# Tuning a nanobody against a Reichenbachiella tetratricopeptide repeat-containing protein

The target is a tetratricopeptide repeat-containing protein from Reichenbachiella.

Target sequence: MKNTIKTITFVVAAVLFMNTSSFASGAKEKAVEKAVSVVENGAPDDWMLLAEQADYLIKKNAGIANAKGWIQESLSIKEAPYNLEVMGDYYSKCNLNKQATEYYIKSMDAMKVENANVNTTHIQDKIAALR

Starting nanobody, numbered sequentially rather than by an antibody scheme: DVQLQESGGGLVQAGGSLRLSCAASGSISSFEAVGWWRQAPGKEREFVARILSSGKIQLADSVKGRFTISIDSAENTLALQMNRLKPEDTAVYYCFARGDDLYWGQGTQVTVSS

Here is the predicted structure of the unmutated complex.
Amino acid sequence: MKNTIKTITFVVAAVLFMNTSSFASGAKEKAVEKAVSVVENGAPDDWMLLAEQADYLIKKNAGIANAKGWIQESLSIKEAPYNLEVMGDYYSKCNLNKQATEYYIKSMDAMKVENANVNTTHIQDKIAALR
Amino acid sequence: DVQLQESGGGLVQAGGSLRLSCAASGSISSFEAVGWWRQAPGKEREFVARILSSGKIQLADSVKGRFTISIDSAENTLALQMNRLKPEDTAVYYCFARGDDLYWGQGTQVTVSS
Repeated sequence: MKNTIKTITFVVAAVLFMNTSSFASGAKEKAVEKAVSVVENGAPDDWMLLAEQADYLIKKNAGIANAKGWIQESLSIKEAPYNLEVMGDYYSKCNLNKQATEYYIKSMDAMKVENANVNTTHIQDKIAALR
Repeated sequence: DVQLQESGGGLVQAGGSLRLSCAASGSISSFEAVGWWRQAPGKEREFVARILSSGKIQLADSVKGRFTISIDSAENTLALQMNRLKPEDTAVYYCFARGDDLYWGQGTQVTVSS
């Protein structure tokens, strides 16, 4: 449970030394506990649930290890535009821009399979935002 | 890097029993979830059973009352006891472990003849 907090402490310590780190750490722990509870109480084959909880943690910058495992299992059940994008978001959070781009492209391709005329601007913007 | 190795598959008559085992190179108790999925020819992979790090056990409805999942911590193995087997249980059975990564075994074939 504390892995992400330890990692964030190392990373954040190079930027700023503020009391907000303590509040952020507590809120991040609560976010992880909530997400773990949702995953454990959900159906084991619910790929959408796994992706949603991974997405939630990625956006909170919390429990990145849990999010990784959940999104990998989600994708192993079904590849869909949403969970492919969440995997891209995971890699973007990790500064792994090549891998992030690969998954964003997979997401865009999956969107086009579902609807050839779908607007993919948001995904293209995410790709462009990677350096 | 964790490696998973399944064993115990084979051919059995309907109504029979098999016990699958999964040996892991890393500690099985360290994962958030460990369990079994199966895939029949021409079908999508299907959840069978898992054990969560909390100790909670979940089974697919199709196997409840017939299959039992367990961990032997001393042997560092995951087991699936399969009783009252049916032809529709015929599949390749995969051991899985999920933590900060997801690991799969190579699979073991179970064939249930009528």

All structures and binding outcomes here are computed predictions, with no measurements behind them.

## The CDR2 edge and the CDR3 loop

What does p.Gln58Pro do in the binder's CDR2?

Prediction: The mutant is a far poorer predicted binder. Gln58 hydrogen-bonds to the backbone of target Gly42 and rests against Pro44; with proline, no reliable complex emerges. Proline cannot donate that bond and may also distort the binder's strand.

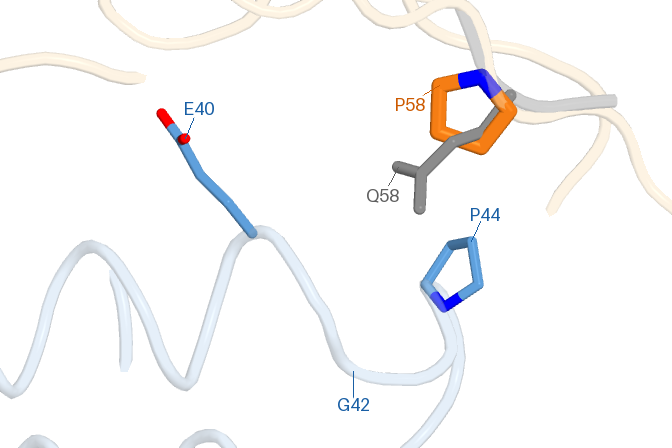
The p.Gln58Pro site, with the old side chain in gray, the new one in orange and target Glu40, Gly42 and Pro44 in blue. Dashes in these pictures mark polar contacts in a single prediction; only those that persist from model to model count as bonds in the text.

How does p.Leu102Phe fare in CDR3?

Prediction: The modelled interaction gets stronger, and the replacement is kept. Like leucine, phenylalanine lies against target Gln72 and Glu73 and bonds to Gln72 through its backbone. It also reaches target Ser76, as binder Trp104 now does, suggesting that the ring covers this helix more fully.

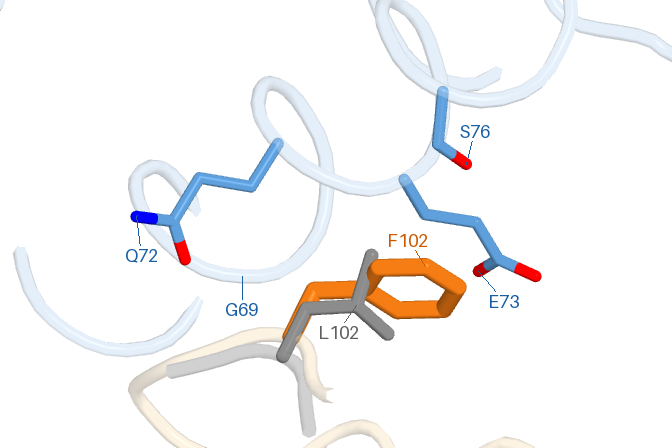
The p.Leu102Phe site with target Gly69, Gln72, Glu73 and Ser76.

What happens when p.Asp101Asn is added next door?

Prediction: The replacement is predicted to be beneficial and joins the best design so far. A hydrogen bond replaces the salt bridge to target Lys68, while the bond to Gln72 remains. A neutral amide may suit a helix that also carries the acidic Glu73.

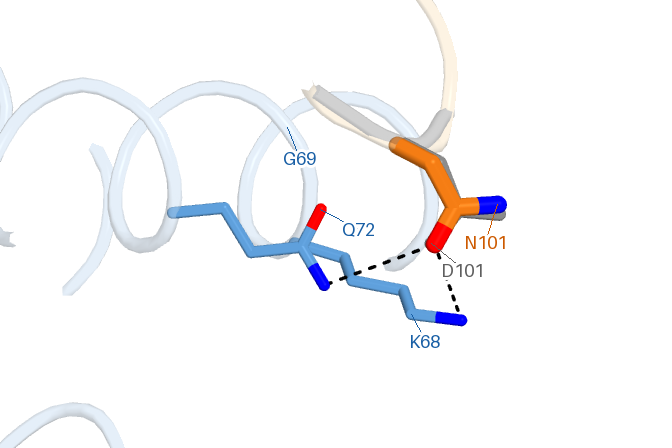
The p.Asp101Asn site with target Lys68, Gly69 and Gln72.

## Across the CDR2 and CDR3 contacts

What follows from p.Ser54Asn + p.Gly99Leu?

Prediction: Predicted affinity is much lower than for the best design so far. Before and after, binder position 54 only grazes target Glu40, and position 99 grazes Ala65 and Gly69. Elsewhere, binder Lys56 loses its bond to the Glu40 backbone, and binder Arg98 its packing against target Glu73. The loops may shift, but neither replacement can be singled out.

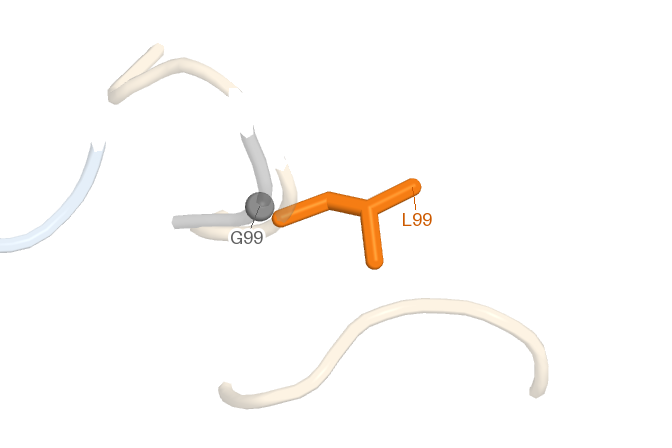
The p.Gly99Leu site, with no target residue near enough to draw.

How does the binder respond to p.Lys56Tyr + p.Phe102Asn?

Prediction: The pair is predicted to be strongly deleterious. Lys56 bonds to the backbone of target Glu40, and Phe102 covers target Gln72, Glu73 and Ser76. The mutant has no dependable binding arrangement, so disruption at either site could be responsible.

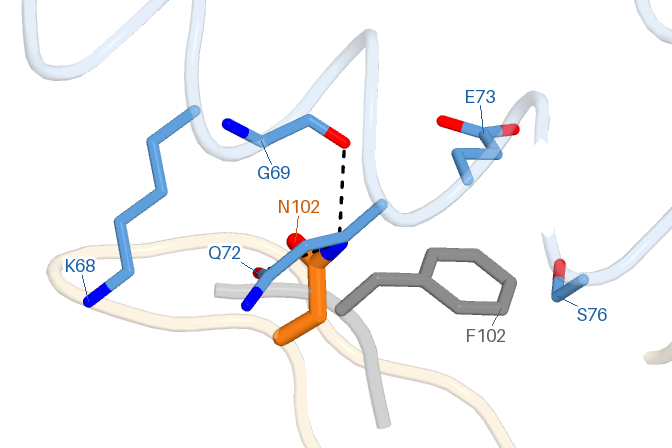
The p.Phe102Asn site with target Lys68, Gly69, Gln72, Glu73 and Ser76.

What is the effect of p.Asp100Val?

Prediction: It is predicted to be neutral and is not kept. Aspartate leans on target Ala65, whereas valine makes a backbone-to-backbone hydrogen bond with Gly69. The negative charge appears dispensable here.

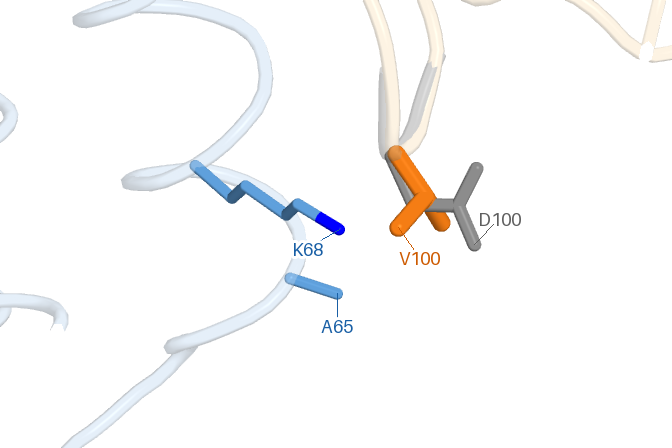
The p.Asp100Val site with target Ala65 and Lys68.

Where does p.Ser53Lys + p.Gln58Asn lead?

Prediction: This mutant is a better predicted binder, and both replacements carry forward. Binder position 53 has no lasting target contact with either side chain. Gln58 by now only brushes target Glu40, Gly42 and Pro44, while the shorter asparagine settles against Pro44. That fit may explain the gain, although neither replacement is tested alone.

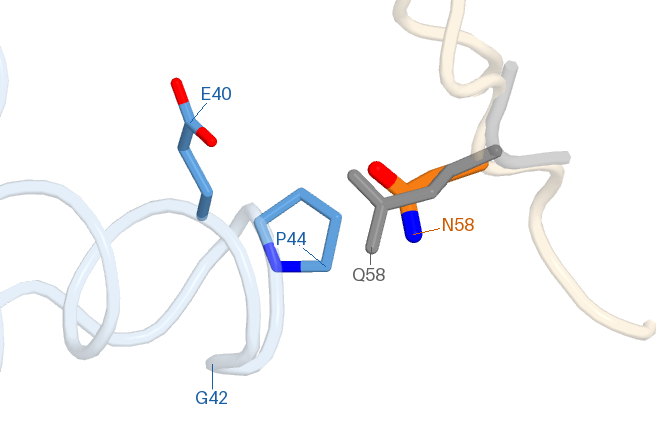
The p.Gln58Asn site with target Glu40, Gly42 and Pro44.

What comes of p.Leu52Trp + p.Arg98Gly?

Prediction: The modelled interaction gets much weaker, with no trustworthy placement of the binder. Leu52 sits against target Glu40, while Arg98 lies across target Gly69, Trp70 and Glu73 and forms a salt bridge with Glu73. Removing that arginine side chain is plausibly costly, but the bulky tryptophan could also contribute.

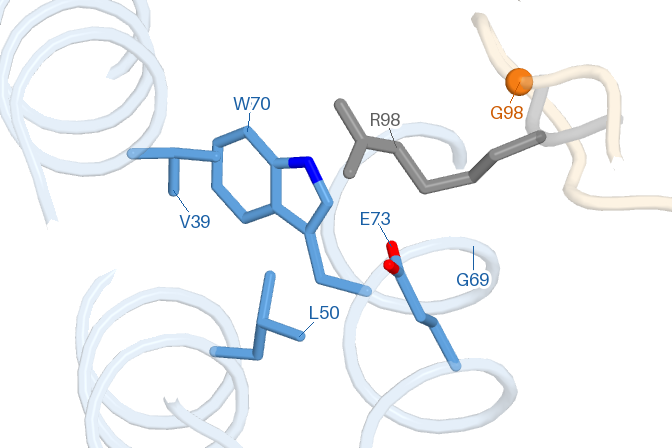
The p.Arg98Gly site with target Val39, Leu50, Gly69, Trp70 and Glu73.

## CDR3 and its surroundings

What does p.Gly99Ile do by itself?

Prediction: Predicted affinity is much lower. Glycine skims target Ala65 and Gly69, but isoleucine makes no sustained contact. Its binder neighbours lose packing too: Arg98 against target Glu73, and Asp100 against Ala65. Glycine probably permits a loop shape that bulky residues disturb, which also fits the earlier leucine mutant.

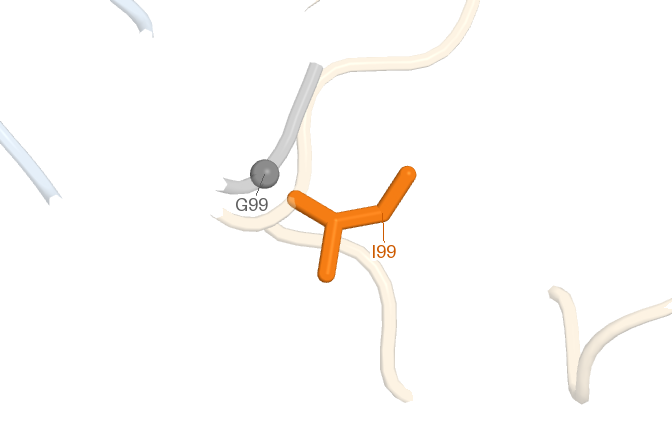
The p.Gly99Ile site, with no target residue within drawing distance.

How does p.Lys56Arg + p.Phe102Thr compare with the best design so far?

Prediction: It is a much poorer predicted binder. Arginine preserves lysine's hydrogen bonds to target Asn41 and the Glu40 backbone. Threonine keeps the contacts with target Gln72 and Glu73 and adds a bond to the Gly69 backbone. However, it no longer reaches Ser76, whose backbone also loses its bond from binder Arg45. The missing ring is the likelier cause, though the pair cannot prove it.

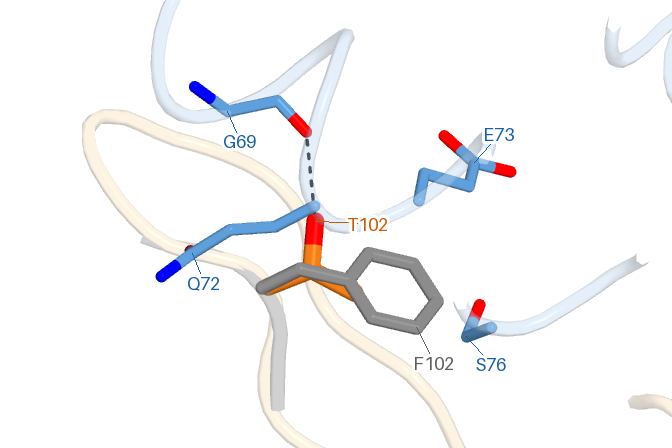
The p.Phe102Thr site with target Gly69, Gln72, Glu73 and Ser76.

What happens with p.Asn101Gln?

Prediction: Predicted affinity is essentially unchanged, so asparagine stays. Its hydrogen bond to target Lys68 gives way to glutamine packing against the same residue. Either neutral amide seems acceptable.

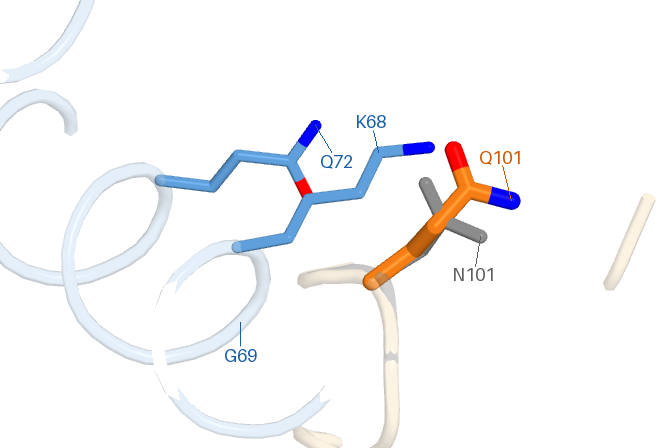
The p.Asn101Gln site with target Lys68, Gly69 and Gln72.

And what happens with p.Asn101Pro?

Prediction: This replacement is predicted to be strongly deleterious. Proline gives up the bond to target Lys68 and only brushes Lys68 and Gln72. Binder Phe102 loses its contact with target Ser76, although binder Glu32 gains a hydrogen bond to Trp70. Proline's constrained backbone may reshape CDR3.

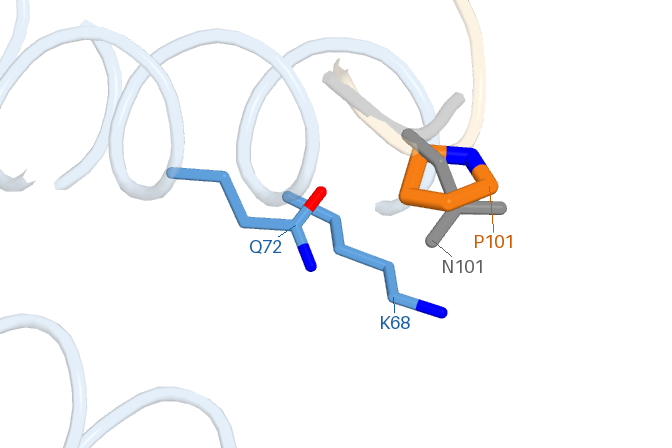
The p.Asn101Pro site with target Lys68 and Gln72.

## Around target Glu40, Pro44 and Ala65

What is the result of p.Leu52Tyr + p.Phe96Tyr?

Prediction: The modelled interaction gets far weaker. Binder position 52 still rests on target Glu40, and position 96 still grazes Glu73. Hydrogen bonds even appear from binder Glu32 to target Trp70 and from binder Ser54 to Glu40. The contacts do not explain this result.

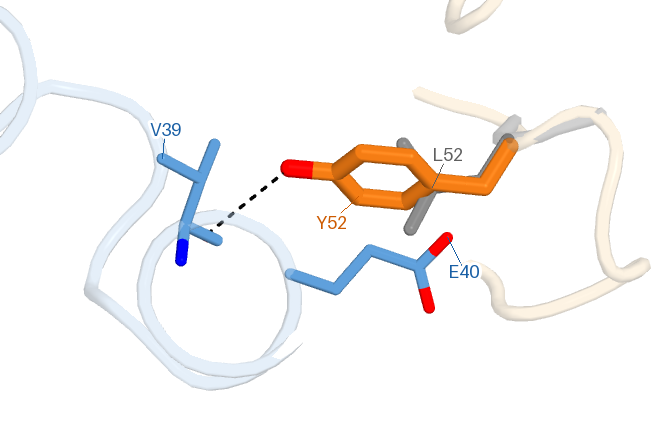
The p.Leu52Tyr site with target Val39 and Glu40.

How does p.Arg50His + p.Gly99Tyr fare?

Prediction: The mutant is a far poorer predicted binder and yields no reliable complex. Beforehand, binder Arg50 presses against target Pro44, and Gly99 skims target Ala65 and Gly69. Tyrosine may upset CDR3 as isoleucine seems to, and histidine lacks arginine's reach, but their effects are not separated.

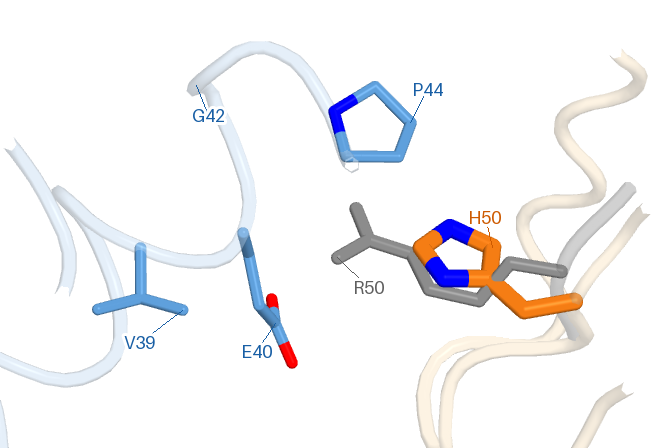
The p.Arg50His site with target Val39, Glu40, Gly42 and Pro44.

What does p.Arg50Leu do alone?

Prediction: Predicted affinity is much lower. Arginine lies against target Pro44, whereas the leucine mutant cannot be placed with any certainty. A hydrophobic side chain is apparently not enough, so arginine's length or charge may matter.

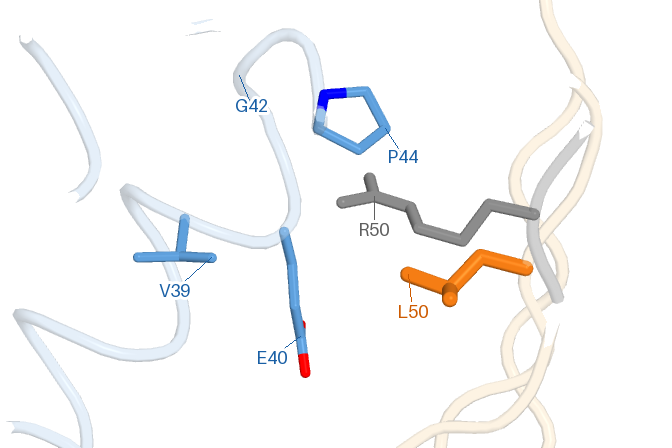
The p.Arg50Leu site with target Val39, Glu40, Gly42 and Pro44.

What follows from p.Asp100Ala?

Prediction: The replacement is predicted to be neutral, and aspartate stays. Both residues rest against target Ala65. Together with the valine mutant, this suggests that the position needs no acidic group.

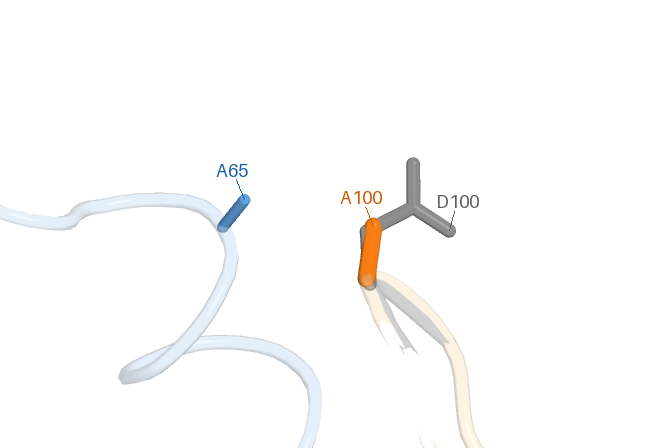
The p.Asp100Ala site with target Ala65.

## The whole interface

The best design overall carries p.Ser53Lys + p.Gln58Asn + p.Asp101Asn + p.Leu102Phe. It is a far better predicted binder than the starting nanobody, and its interface is modelled with confidence.

Final sequence: DVQLQESGGGLVQAGGSLRLSCAASGSISSFEAVGWWRQAPGKEREFVARILKSGKINLADSVKGRFTISIDSAENTLALQMNRLKPEDTAVYYCFARGDNFYWGQGTQVTVSS

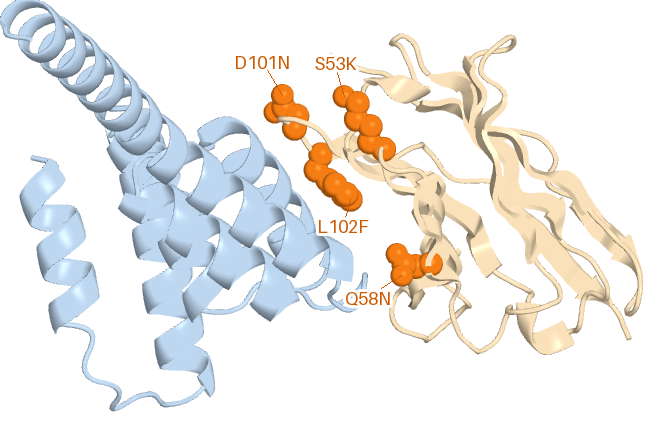
The whole final complex, with the target in pale blue, the binder in pale orange and side chains that differ from the start as orange spheres.

Along the target helix spanning Ala65 to Ile77, the predictions favor a CDR3 with an aromatic ring at 102 reaching target Ser76, a neutral amide at 101 beside target Lys68, and glycine at 99. Binder Arg98 supplies packing and a salt bridge to target Glu73, while position 100 accepts aspartate, alanine or valine.

Around target Glu40 to Pro44, they favor binder Arg50, along with Asn58 as introduced together with Lys53. Binder Leu52 and Lys56 hold contacts worth preserving, though neither is tested alone. The binder's framework completes the interface, with Phe47 on target Pro44, Trp37 on Asp45 and Ile77, and Arg45 and Trp104 at Ser76.

The predictions argue against proline at binder positions 58 and 101, bulk at 99 and leucine at 50. Less certainly, because the evidence comes from paired replacements, they disfavor histidine at 50, large aromatics at 52, glycine at 98 and small polar side chains at 102.